Researcher: The target is a BspA family leucine-rich repeat surface protein from Mycoplasma struthionis, and the sequence here may be one domain of it. The binder is a 66-residue minibinder.
Target sequence: MSGMFDNAIWFNQPLNNWDVSSVINTSRMFNAALVFDQDINSWNVSNVKDMSGMFCDAWYFDESLDNWDTSNVENMRQMFSSAKFFDQNISSWDVSKVTDMTEMFNGAKYFKKILNKWNVKSLKKYDKVFEDTHLLENEKELVLSEWTTKIAQK
Starting binder sequence: MTKAERRAAGREEAREMIKAFNEKHPDYDTPEDISDQDLIIVYFVLSDPELQGELRYILAAIRAAQ

Folding the sequences together gives this model.
Amino acid sequence: MSGMFDNAIWFNQPLNNWDVSSVINTSRMFNAALVFDQDINSWNVSNVKDMSGMFCDAWYFDESLDNWDTSNVENMRQMFSSAKFFDQNISSWDVSKVTDMTEMFNGAKYFKKILNKWNVKSLKKYDKVFEDTHLLENEKELVLSEWTTKIAQK
Amino acid sequence: MTKAERRAAGREEAREMIKAFNEKHPDYDTPEDISDQDLIIVYFVLSDPELQGELRYILAAIRAAQ
Repeated sequence: MSGMFDNAIWFNQPLNNWDVSSVINTSRMFNAALVFDQDINSWNVSNVKDMSGMFCDAWYFDESLDNWDTSNVENMRQMFSSAKFFDQNISSWDVSKVTDMTEMFNGAKYFKKILNKWNVKSLKKYDKVFEDTHLLENEKELVLSEWTTKIAQK
Repeated sequence: MTKAERRAAGREEAREMIKAFNEKHPDYDTPEDISDQDLIIVYFVLSDPELQGELRYILAAIRAAQ
């Protein structure tokens, strides 16, 4: 399903009945899907490995994803980059296999969730992960300090 | 902020951008009385210089739907 709705700027139809349980790659699936804002929390994403850019420039998207089993995901690069209105609590996600979070929330203007408890033990790349979010600089420093500690414990 | 509050703030920002754009480009006369979804699309197009060539197409689609 990589890039399936990429640049679908008017698309906003329900997808909650889709069976994505066999999908491995959702990279850029909703990239620049500017008005997409449908409930997909019921999706079984447990086999997905690559979510890079999945909601990049998905400006309107702000739906709960806290039921997603992300335990097999390895790539979250730019996943919510410029997802302007996204501010859902995803602290429940298992990110222990993620290696790349480069720009994951870069430009997610309203994002302010504190993700300090994420187990980022496999994380290698996270440049600009919280750039241009609603997080205060001391909040970014807190999260990144705790992440750095977990990375060093390897 | 709630989801409704974020959407209201985003609509306000889009209207301000349209107002500023129309001051610089009075021949476009980009409408402000459009649906929330169309407002966000116009906001996206105005925010990216590489997309501004698409603005005429976007406006025509919006006007045709009214």
What does the target offer at its site?

Modeller: The site is built from loops and is rich in aromatic rings: Trp10, Trp59, Tyr60, Phe85 and Tyr110. Nonpolar Ile9, Ala32, Leu34 and Val35 add to it. Acidic Asp37, Asp57, Asp62, Glu63 and Asp87 give it negative charge, while Lys84 and Lys109 are positive. Asn-free and mixed in character, it also includes Gln88 and His134. The structures and binding effects discussed here are all computed; none is measured. For the starting binder, the model finds no placement it trusts, so its contacts can't be described.

Researcher: Take F44Y first, on the binder's helix 2. It adds a hydroxyl to an aromatic ring. What does it do?

Modeller: The mutant is more likely to bind, by the model, and becomes the parent. Binder Tyr44 now rests against the target's Leu34, Asp57 and Trp59. A ring with a polar edge probably suits this mix of nonpolar and acidic neighbors, though with no trusted starting pose there is no earlier contact to compare.

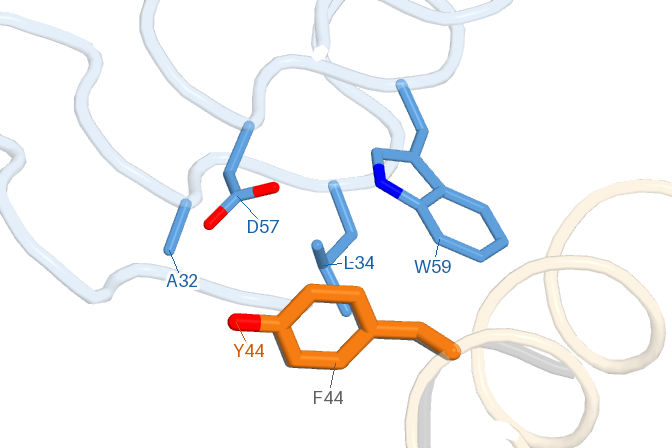
Close-up of F44Y near target Ala32, Leu34, Asp57 and Trp59, with the old side chain gray, the new one orange and the target's residues blue. Only one of the repeated predictions is pictured each time, with dashes for its possible hydrogen bonds; only those that persist from model to model count as bonds in the text.

Researcher: Next door on helix 2, Y43W swaps one aromatic for a larger one. How does that mutant compare?

Modeller: Predicted binding is about the same, so the parent stays. Tyr43 in the parent lies against the target's Trp59 and Lys84; Trp43 keeps both and reaches Phe85. Binder Ile40 also gains Leu34 and Val35. Against that, binder Ala9 and Glu13 each lose a contact with target Tyr110, and binder Tyr44 loses Asp57. The gains and losses may roughly cancel.

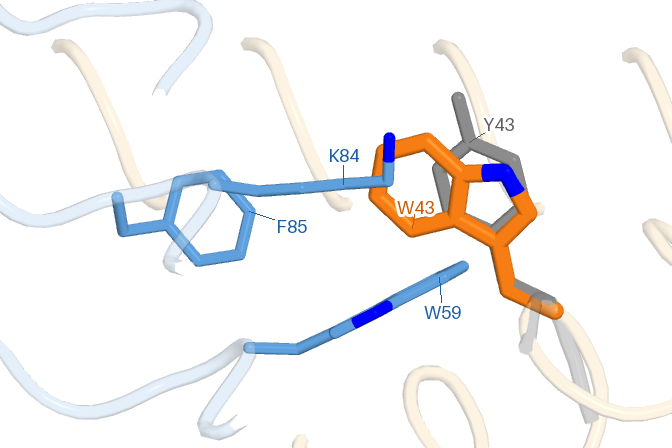
Close-up of Y43W with target Trp59, Lys84 and Phe85.

Researcher: Now M1Y + K3A + D36E: an aromatic at the N-terminal loop, a lost positive charge on helix 1, and a longer acid on helix 2.

Modeller: This mutant is much less likely to bind, by the model, and is not carried forward. In the parent, binder Lys3 forms salt bridges with the target's Asp37 and Glu63 and a hydrogen bond to the backbone of Asp62. Met1 touches Tyr110, and Asp36 has only a marginal contact with Tyr60. The mutant has no trusted pose. Alanine can't replace lysine's charge, which may matter beside these acids, but the three edits can't be separated.

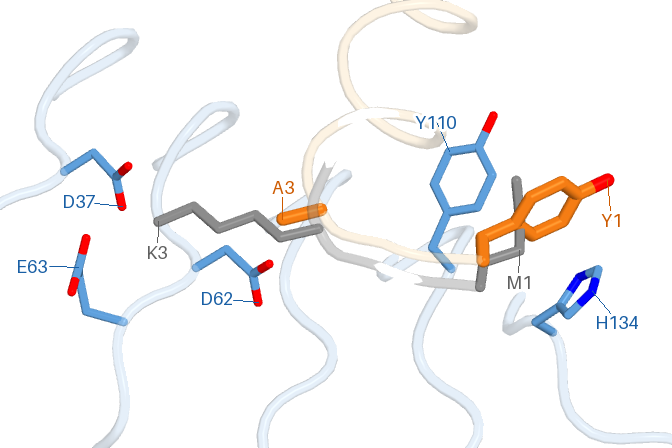
Close-up of K3A and M1Y with target Asp37, Asp62, Glu63, Tyr110 and His134.

Researcher: What about I41M + Y43M, which puts two flexible methionines on helix 2?

Modeller: It is predicted to impair binding, and the parent stands. There, binder Ile41 sits among the target's Ile9, Trp10, Leu34 and Val35, while Tyr43 covers Trp59 and Lys84. No reliable pose replaces those contacts. Losing the aromatic ring at 43 may hurt beside Trp59, but the edit at 41 could be just as responsible.

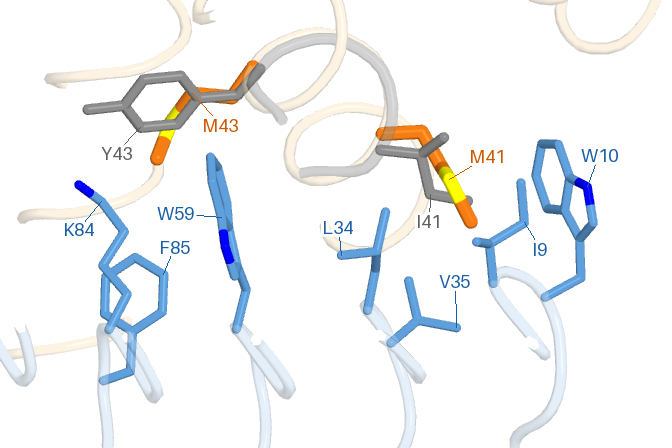
Close-up of I41M and Y43M with target Ile9, Trp10, Leu34, Val35, Trp59, Lys84 and Phe85.

Researcher: And E13Q + Y43F? One edit removes a negative charge from helix 1, the other a hydroxyl from helix 2.

Modeller: Strongly disfavored by the calculation, so neither edit is kept. The parent's Glu13 hydrogen-bonds to target Tyr110, and its Tyr43 rests on Trp59 and Lys84. The mutant's own placement is uncertain. Both edits reduce polarity or charge while leaving size similar, yet the contacts don't show why the drop is so large, or which edit drives it.

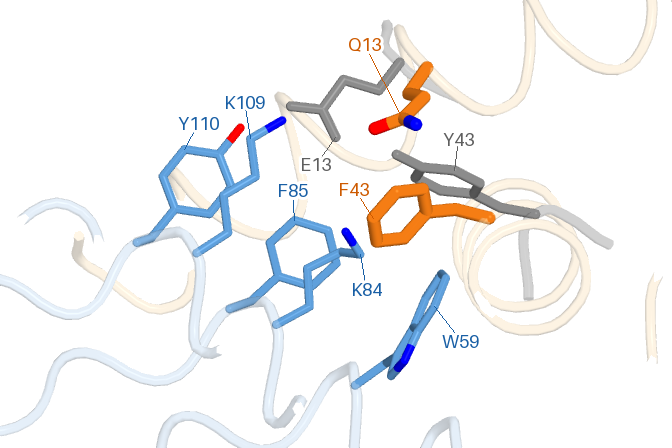
Close-up of Y43F and E13Q laid onto the earlier design's pose, with target Trp59, Lys84, Phe85, Lys109 and Tyr110.

Researcher: Then A9K + Y57H + I58R, with a new lysine on helix 1 and two polar replacements on helix 3.

Modeller: Predicted binding is much weaker, and the parent remains. Its Ala9 touches target Tyr110 and its Ile58 touches Trp10, while Tyr57 has no steady contact with the target. The model can't place the mutant with confidence. Putting a charged arginine where a nonpolar isoleucine meets Trp10 is a plausible cost, though the lysine at 9 may also contribute.

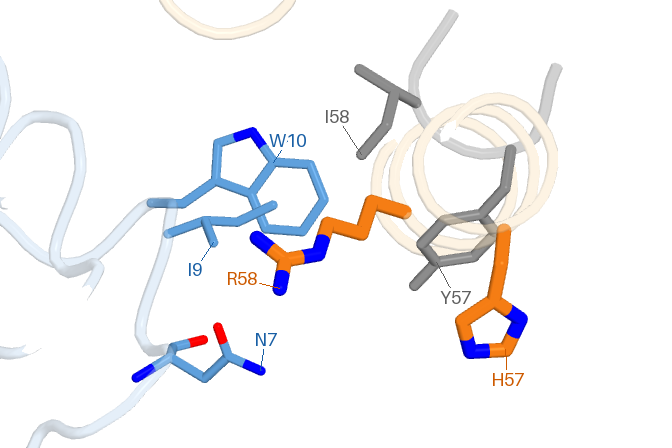
Close-up of I58R and Y57H laid onto the earlier design's pose, with target Asn7, Ile9 and Trp10.

Researcher: A9D + I41V + Y43W gives residue 9 a negative charge, trims residue 41 and enlarges the ring at 43. Where does that land?

Modeller: It is predicted to improve binding, and all three edits enter the parent. Binder Asp9 keeps the contact with target Tyr110 and adds a hydrogen bond to it. Val41 retains Trp10 and Leu34 but gives up Ile9 and Val35. Trp43 keeps Trp59 and trades Lys84 for Phe85. Elsewhere, binder Ile40 gains Leu34 and Val35, Asp38 gains Trp10, and Glu13 loses its hydrogen bond to Tyr110. Since Y43W alone changes little, the gain probably depends on A9D, I41V or the combination.

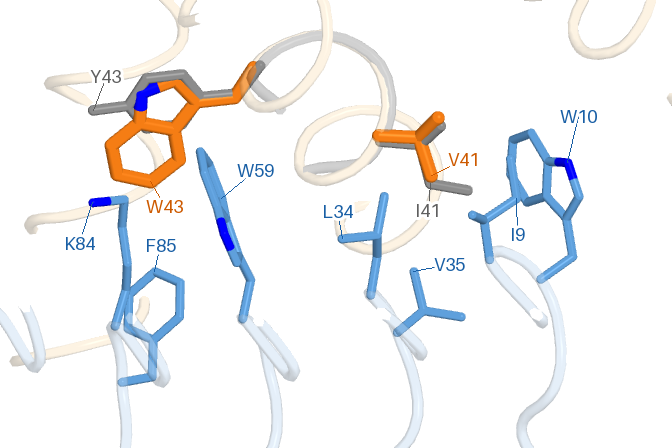
Close-up of I41V and Y43W with target Ile9, Trp10, Leu34, Val35, Trp59, Lys84 and Phe85.

Researcher: On this new parent, K3R + A61Q exchanges one positive side chain for another on helix 1 and adds a polar one on helix 3.

Modeller: The mutant is favored by the calculation and becomes the parent. Arg3 preserves the salt bridges that Lys3 makes with target Asp37 and Glu63, and the hydrogen bond to Asp62's backbone. Gln61 now hydrogen-bonds to target Trp10, where Ala61 had no steady contact. Binder Asp38 loses its touch on Trp10. The new hydrogen bond may help, but the two edits aren't tested apart.

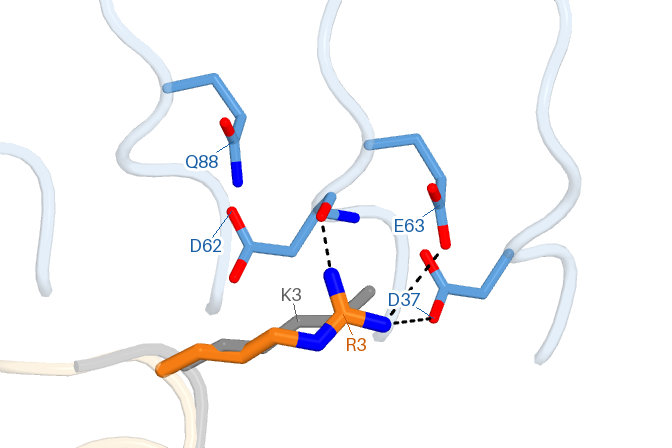
Close-up of K3R with target Asp37, Asp62, Glu63 and Gln88.

Researcher: Staying on helix 1, what does R3N + R7W do? Two positive charges go, one to a small polar side chain and one to a large aromatic.

Modeller: It is expected to reduce affinity sharply, so the parent keeps both arginines. Arg3 there bridges to the target's Asp37 and Glu63; Arg7 also bridges to Asp37 and lies against Tyr60. The mutant yields no dependable pose. Removing two positive charges from an acidic patch is a likely reason, without showing which loss matters more.

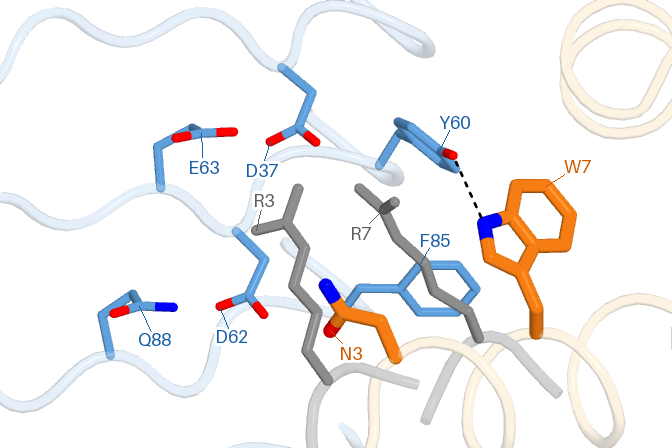
Close-up of R3N and R7W with target Asp37, Tyr60, Asp62, Glu63, Phe85 and Gln88.

Researcher: R6L + G10L + V41L brings in three leucines, two on helix 1 and one on helix 2. Better or worse?

Modeller: Far less likely to bind, by the model; none of the leucines is carried forward. In the parent, Arg6 forms salt bridges with target Asp62 and Asp87, hydrogen-bonds to Phe85's backbone and rests against Tyr110. Gly10 lies at the margin of Phe85 and Tyr110, and Val41 contacts Trp10 and Leu34. The mutant's pose isn't trusted. Leucine can't supply arginine's charge, but the added bulk at 10 and 41 may matter too.

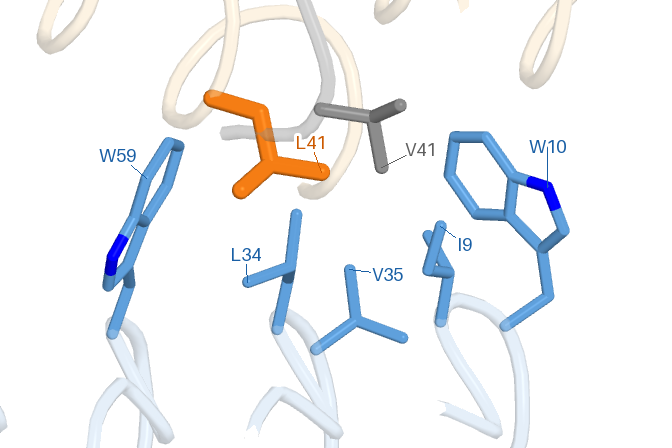
Close-up of V41L with target Ile9, Trp10, Leu34, Val35 and Trp59.

Researcher: D38A is a single edit on helix 2, from a charged side chain to a small nonpolar one.

Modeller: Predicted binding is essentially unchanged, and the parent keeps Asp38. Both the aspartate and the alanine only graze target Trp10. With so little contact either way, the charge at 38 seems to add little.

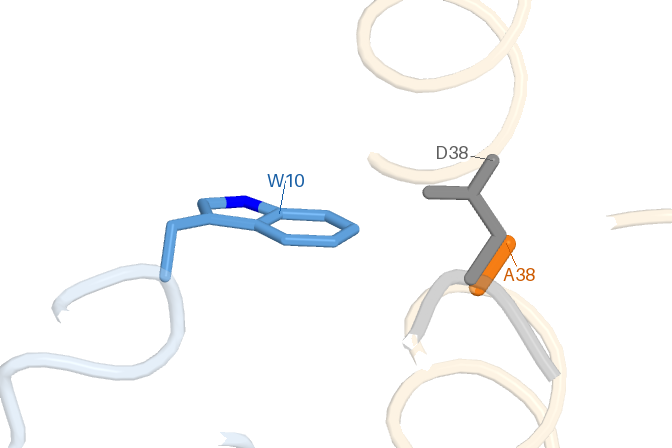
Close-up of D38A with target Trp10.

Researcher: Back to helix 1 with R3S + D9E: a short neutral side chain at 3 and a longer acid at 9.

Modeller: Predicted binding is weaker, so the parent is unchanged. Ser3 makes a hydrogen bond to target Asp62 but has none of Arg3's salt bridges with Asp37 and Glu63. Glu9 keeps both the hydrogen bond and the packing with Tyr110. The visible loss is therefore at 3, where missing charge may explain the drop, although an effect from 9 isn't excluded.

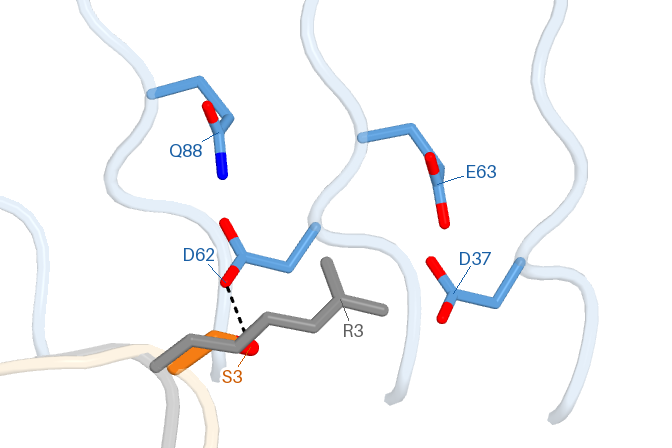
Close-up of R3S with target Asp37, Asp62, Glu63 and Gln88.

Researcher: T30I + D36L makes two polar positions nonpolar, one in a loop and one on helix 2. What follows?

Modeller: The mutant is expected to enhance affinity, and both edits join the parent. Leu36 gives up Asp36's hydrogen bond to target Tyr60 but still rests against that ring, and binder Gln37 now touches it as well. Binder Ile40 loses Val35. Residue 30 has no steady target contact before or after. A nonpolar side chain may suit Tyr60 better, though T30I could contribute in ways the contacts don't reveal.

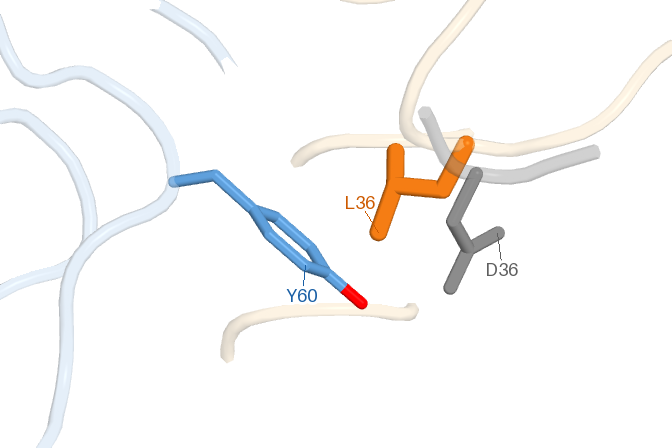
Close-up of D36L with target Tyr60.

Researcher: With R3E + E13D, residue 3 reverses its charge while residue 13 keeps its charge on a shorter side chain, both on helix 1.

Modeller: This one is disfavored by the calculation, and the parent holds. Glu3 sits near the target's Asp37 and Asp62, where Arg3 had made favorable charged contacts. Asp13 keeps Glu13's salt bridge with Lys109. Binder Arg7 swaps its hydrogen bond to Tyr60 for one to that residue's backbone and gains Phe85, while Trp43 loses Lys84 and Phe85. Repulsion between like charges at 3 is the likeliest cost, but the edits come together.

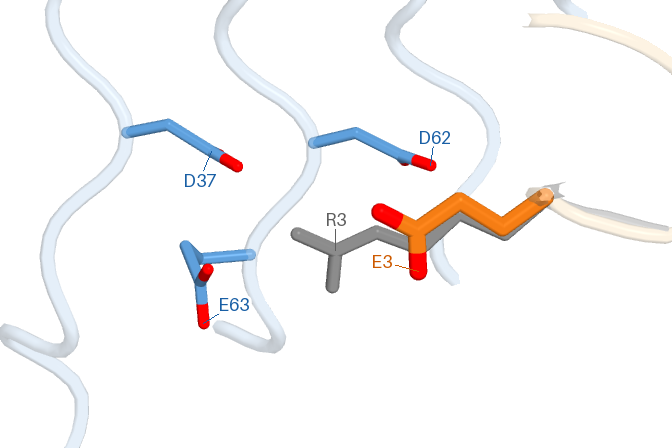
Close-up of R3E with target Asp37, Asp62 and Glu63.

Researcher: Two neighboring aromatics on helix 2 change in W43Y + Y44H. Does the mutant hold up?

Modeller: No, predicted binding is much weaker, and the parent retains Trp43 and Tyr44. Tyr43 touches only target Trp59, whereas Trp43 also covers Lys84 and Phe85. His44 keeps Leu34 and Trp59 but loses Asp57. The smaller ring at 43 probably covers less of the target, yet the share owed to each edit is unknown.

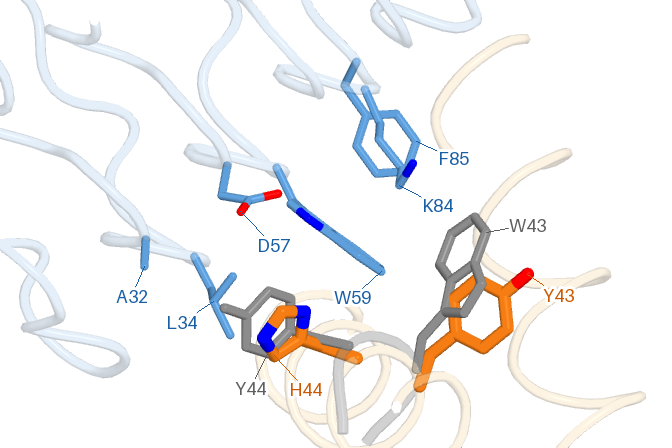
Close-up of Y44H and W43Y with target Ala32, Leu34, Asp57, Trp59, Lys84 and Phe85.

Researcher: E13S stands alone: a small neutral side chain replaces the acid on helix 1.

Modeller: The model sees no real difference, so the parent keeps Glu13. Glutamate's salt bridge with target Lys109 becomes a hydrogen bond from Ser13 to the same lysine. Binder Trp43 loses its contact with Lys84. Polarity at 13 may be enough to hold the lysine, without a full charge.

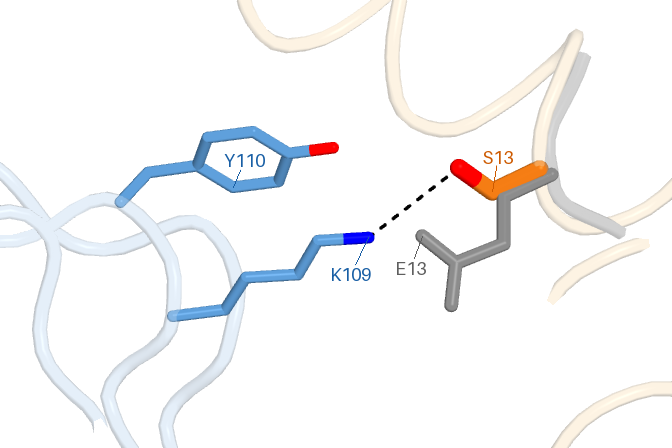
Close-up of E13S with target Lys109 and Tyr110.

Researcher: I40T + W43F + S47F alters three helix 2 positions: one becomes more polar, one a smaller aromatic, one a larger aromatic.

Modeller: It is predicted to impair binding severely, and the parent is kept. Its Ile40 reaches target Leu34, Trp59, Tyr60 and Phe85; its Trp43 covers Trp59, Lys84 and Phe85; Ser47 only skims Trp59. No credible pose emerges for the mutant. Threonine is more polar than isoleucine, which may suit this greasy, ring-lined patch poorly, but any of the three edits could be to blame.

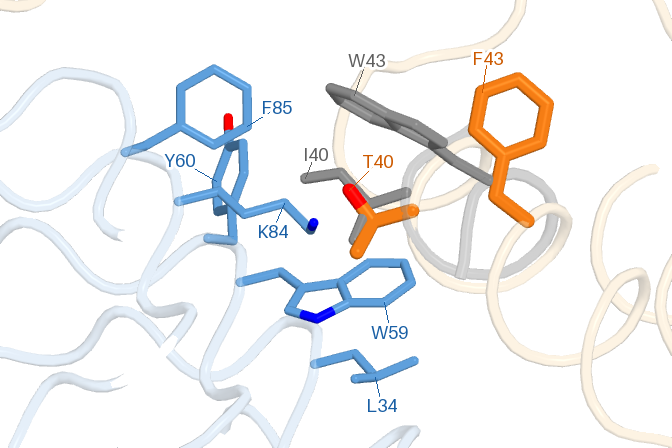
Close-up of I40T and W43F with target Leu34, Trp59, Tyr60, Lys84 and Phe85.

Researcher: And R3I, alone on helix 1, turning a positive side chain into a nonpolar one?

Modeller: The mutant is less likely to bind, by the model, and the parent stays. Ile3 merely rests against target Asp62, without Arg3's salt bridges to Asp37 and Glu63 or its hydrogen bond to Asp62's backbone. The hydrogen bond from binder Gly10's backbone to Tyr110 also disappears, as does Trp43's contact with Phe85. Here residue 3 is the only edit, so the drop traces to it, probably through the lost positive charge.

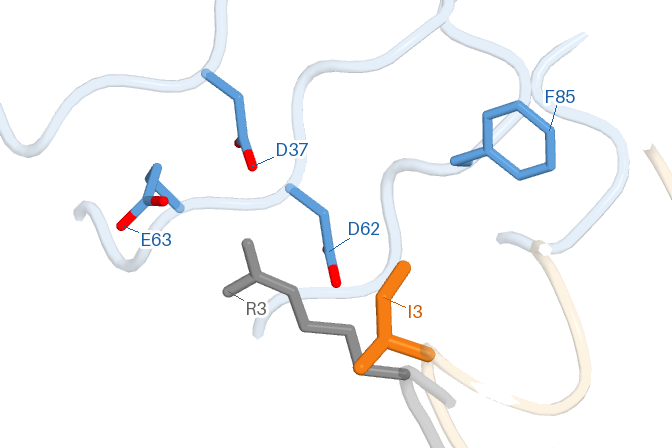
Close-up of R3I with target Asp37, Asp62, Glu63 and Phe85.

Researcher: Which design ends up best overall?

Modeller: The parent containing F44Y, A9D, I41V, Y43W, K3R, A61Q, T30I and D36L. It is far more likely to bind than the starting design, by the model, and its predicted interface is confident.
Final binder sequence: MTRAERRADGREEAREMIKAFNEKHPDYDIPEDISLQDLIVVWYVLSDPELQGELRYILAQIRAAQ

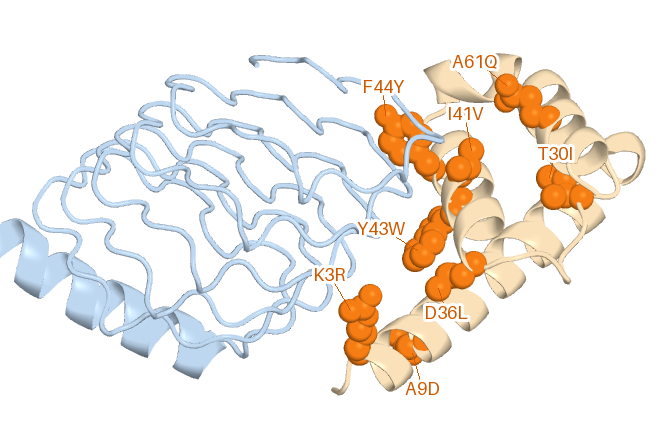
The whole final complex, with the target pale blue, the binder pale orange and the side chains that differ from the start shown as orange spheres.

Researcher: So what does this target want from a binder?

Modeller: The predictions favor positive charge on helix 1, facing the target's acids. Position 3 has the clearest support: R3I alone weakens predicted binding, and every mutant with a neutral or acidic residue there also falls. Lysine and arginine make similar contacts, so a preference between them is unproven. Arg6 and Arg7 bridge to nearby acids too, and are best kept, though each is tested only in combination.

On helix 2, they favor a nonpolar and aromatic face. Ile40 and Val41 meet the target's nonpolar and aromatic residues, and Trp43 spans Trp59, Lys84 and Phe85. Tryptophan isn't better than tyrosine by itself in the early parent, but later mutants with a smaller ring at 43 fare badly alongside other edits. Tyr44 has direct support from F44Y. Leu36 appears to suit Tyr60, with some doubt because T30I accompanies it.

Around the edges, Asp9 and Gln61 offer hydrogen bonds to Tyr110 and Trp10, but neither is isolated. Position 13 tolerates serine, and position 38 tolerates alanine. What the predictions advise against is removing or reversing the charge at 3. More tentatively, they also caution against stripping charge from 6 and 7, adding polarity at 40 or 58, or shrinking the ring at 43.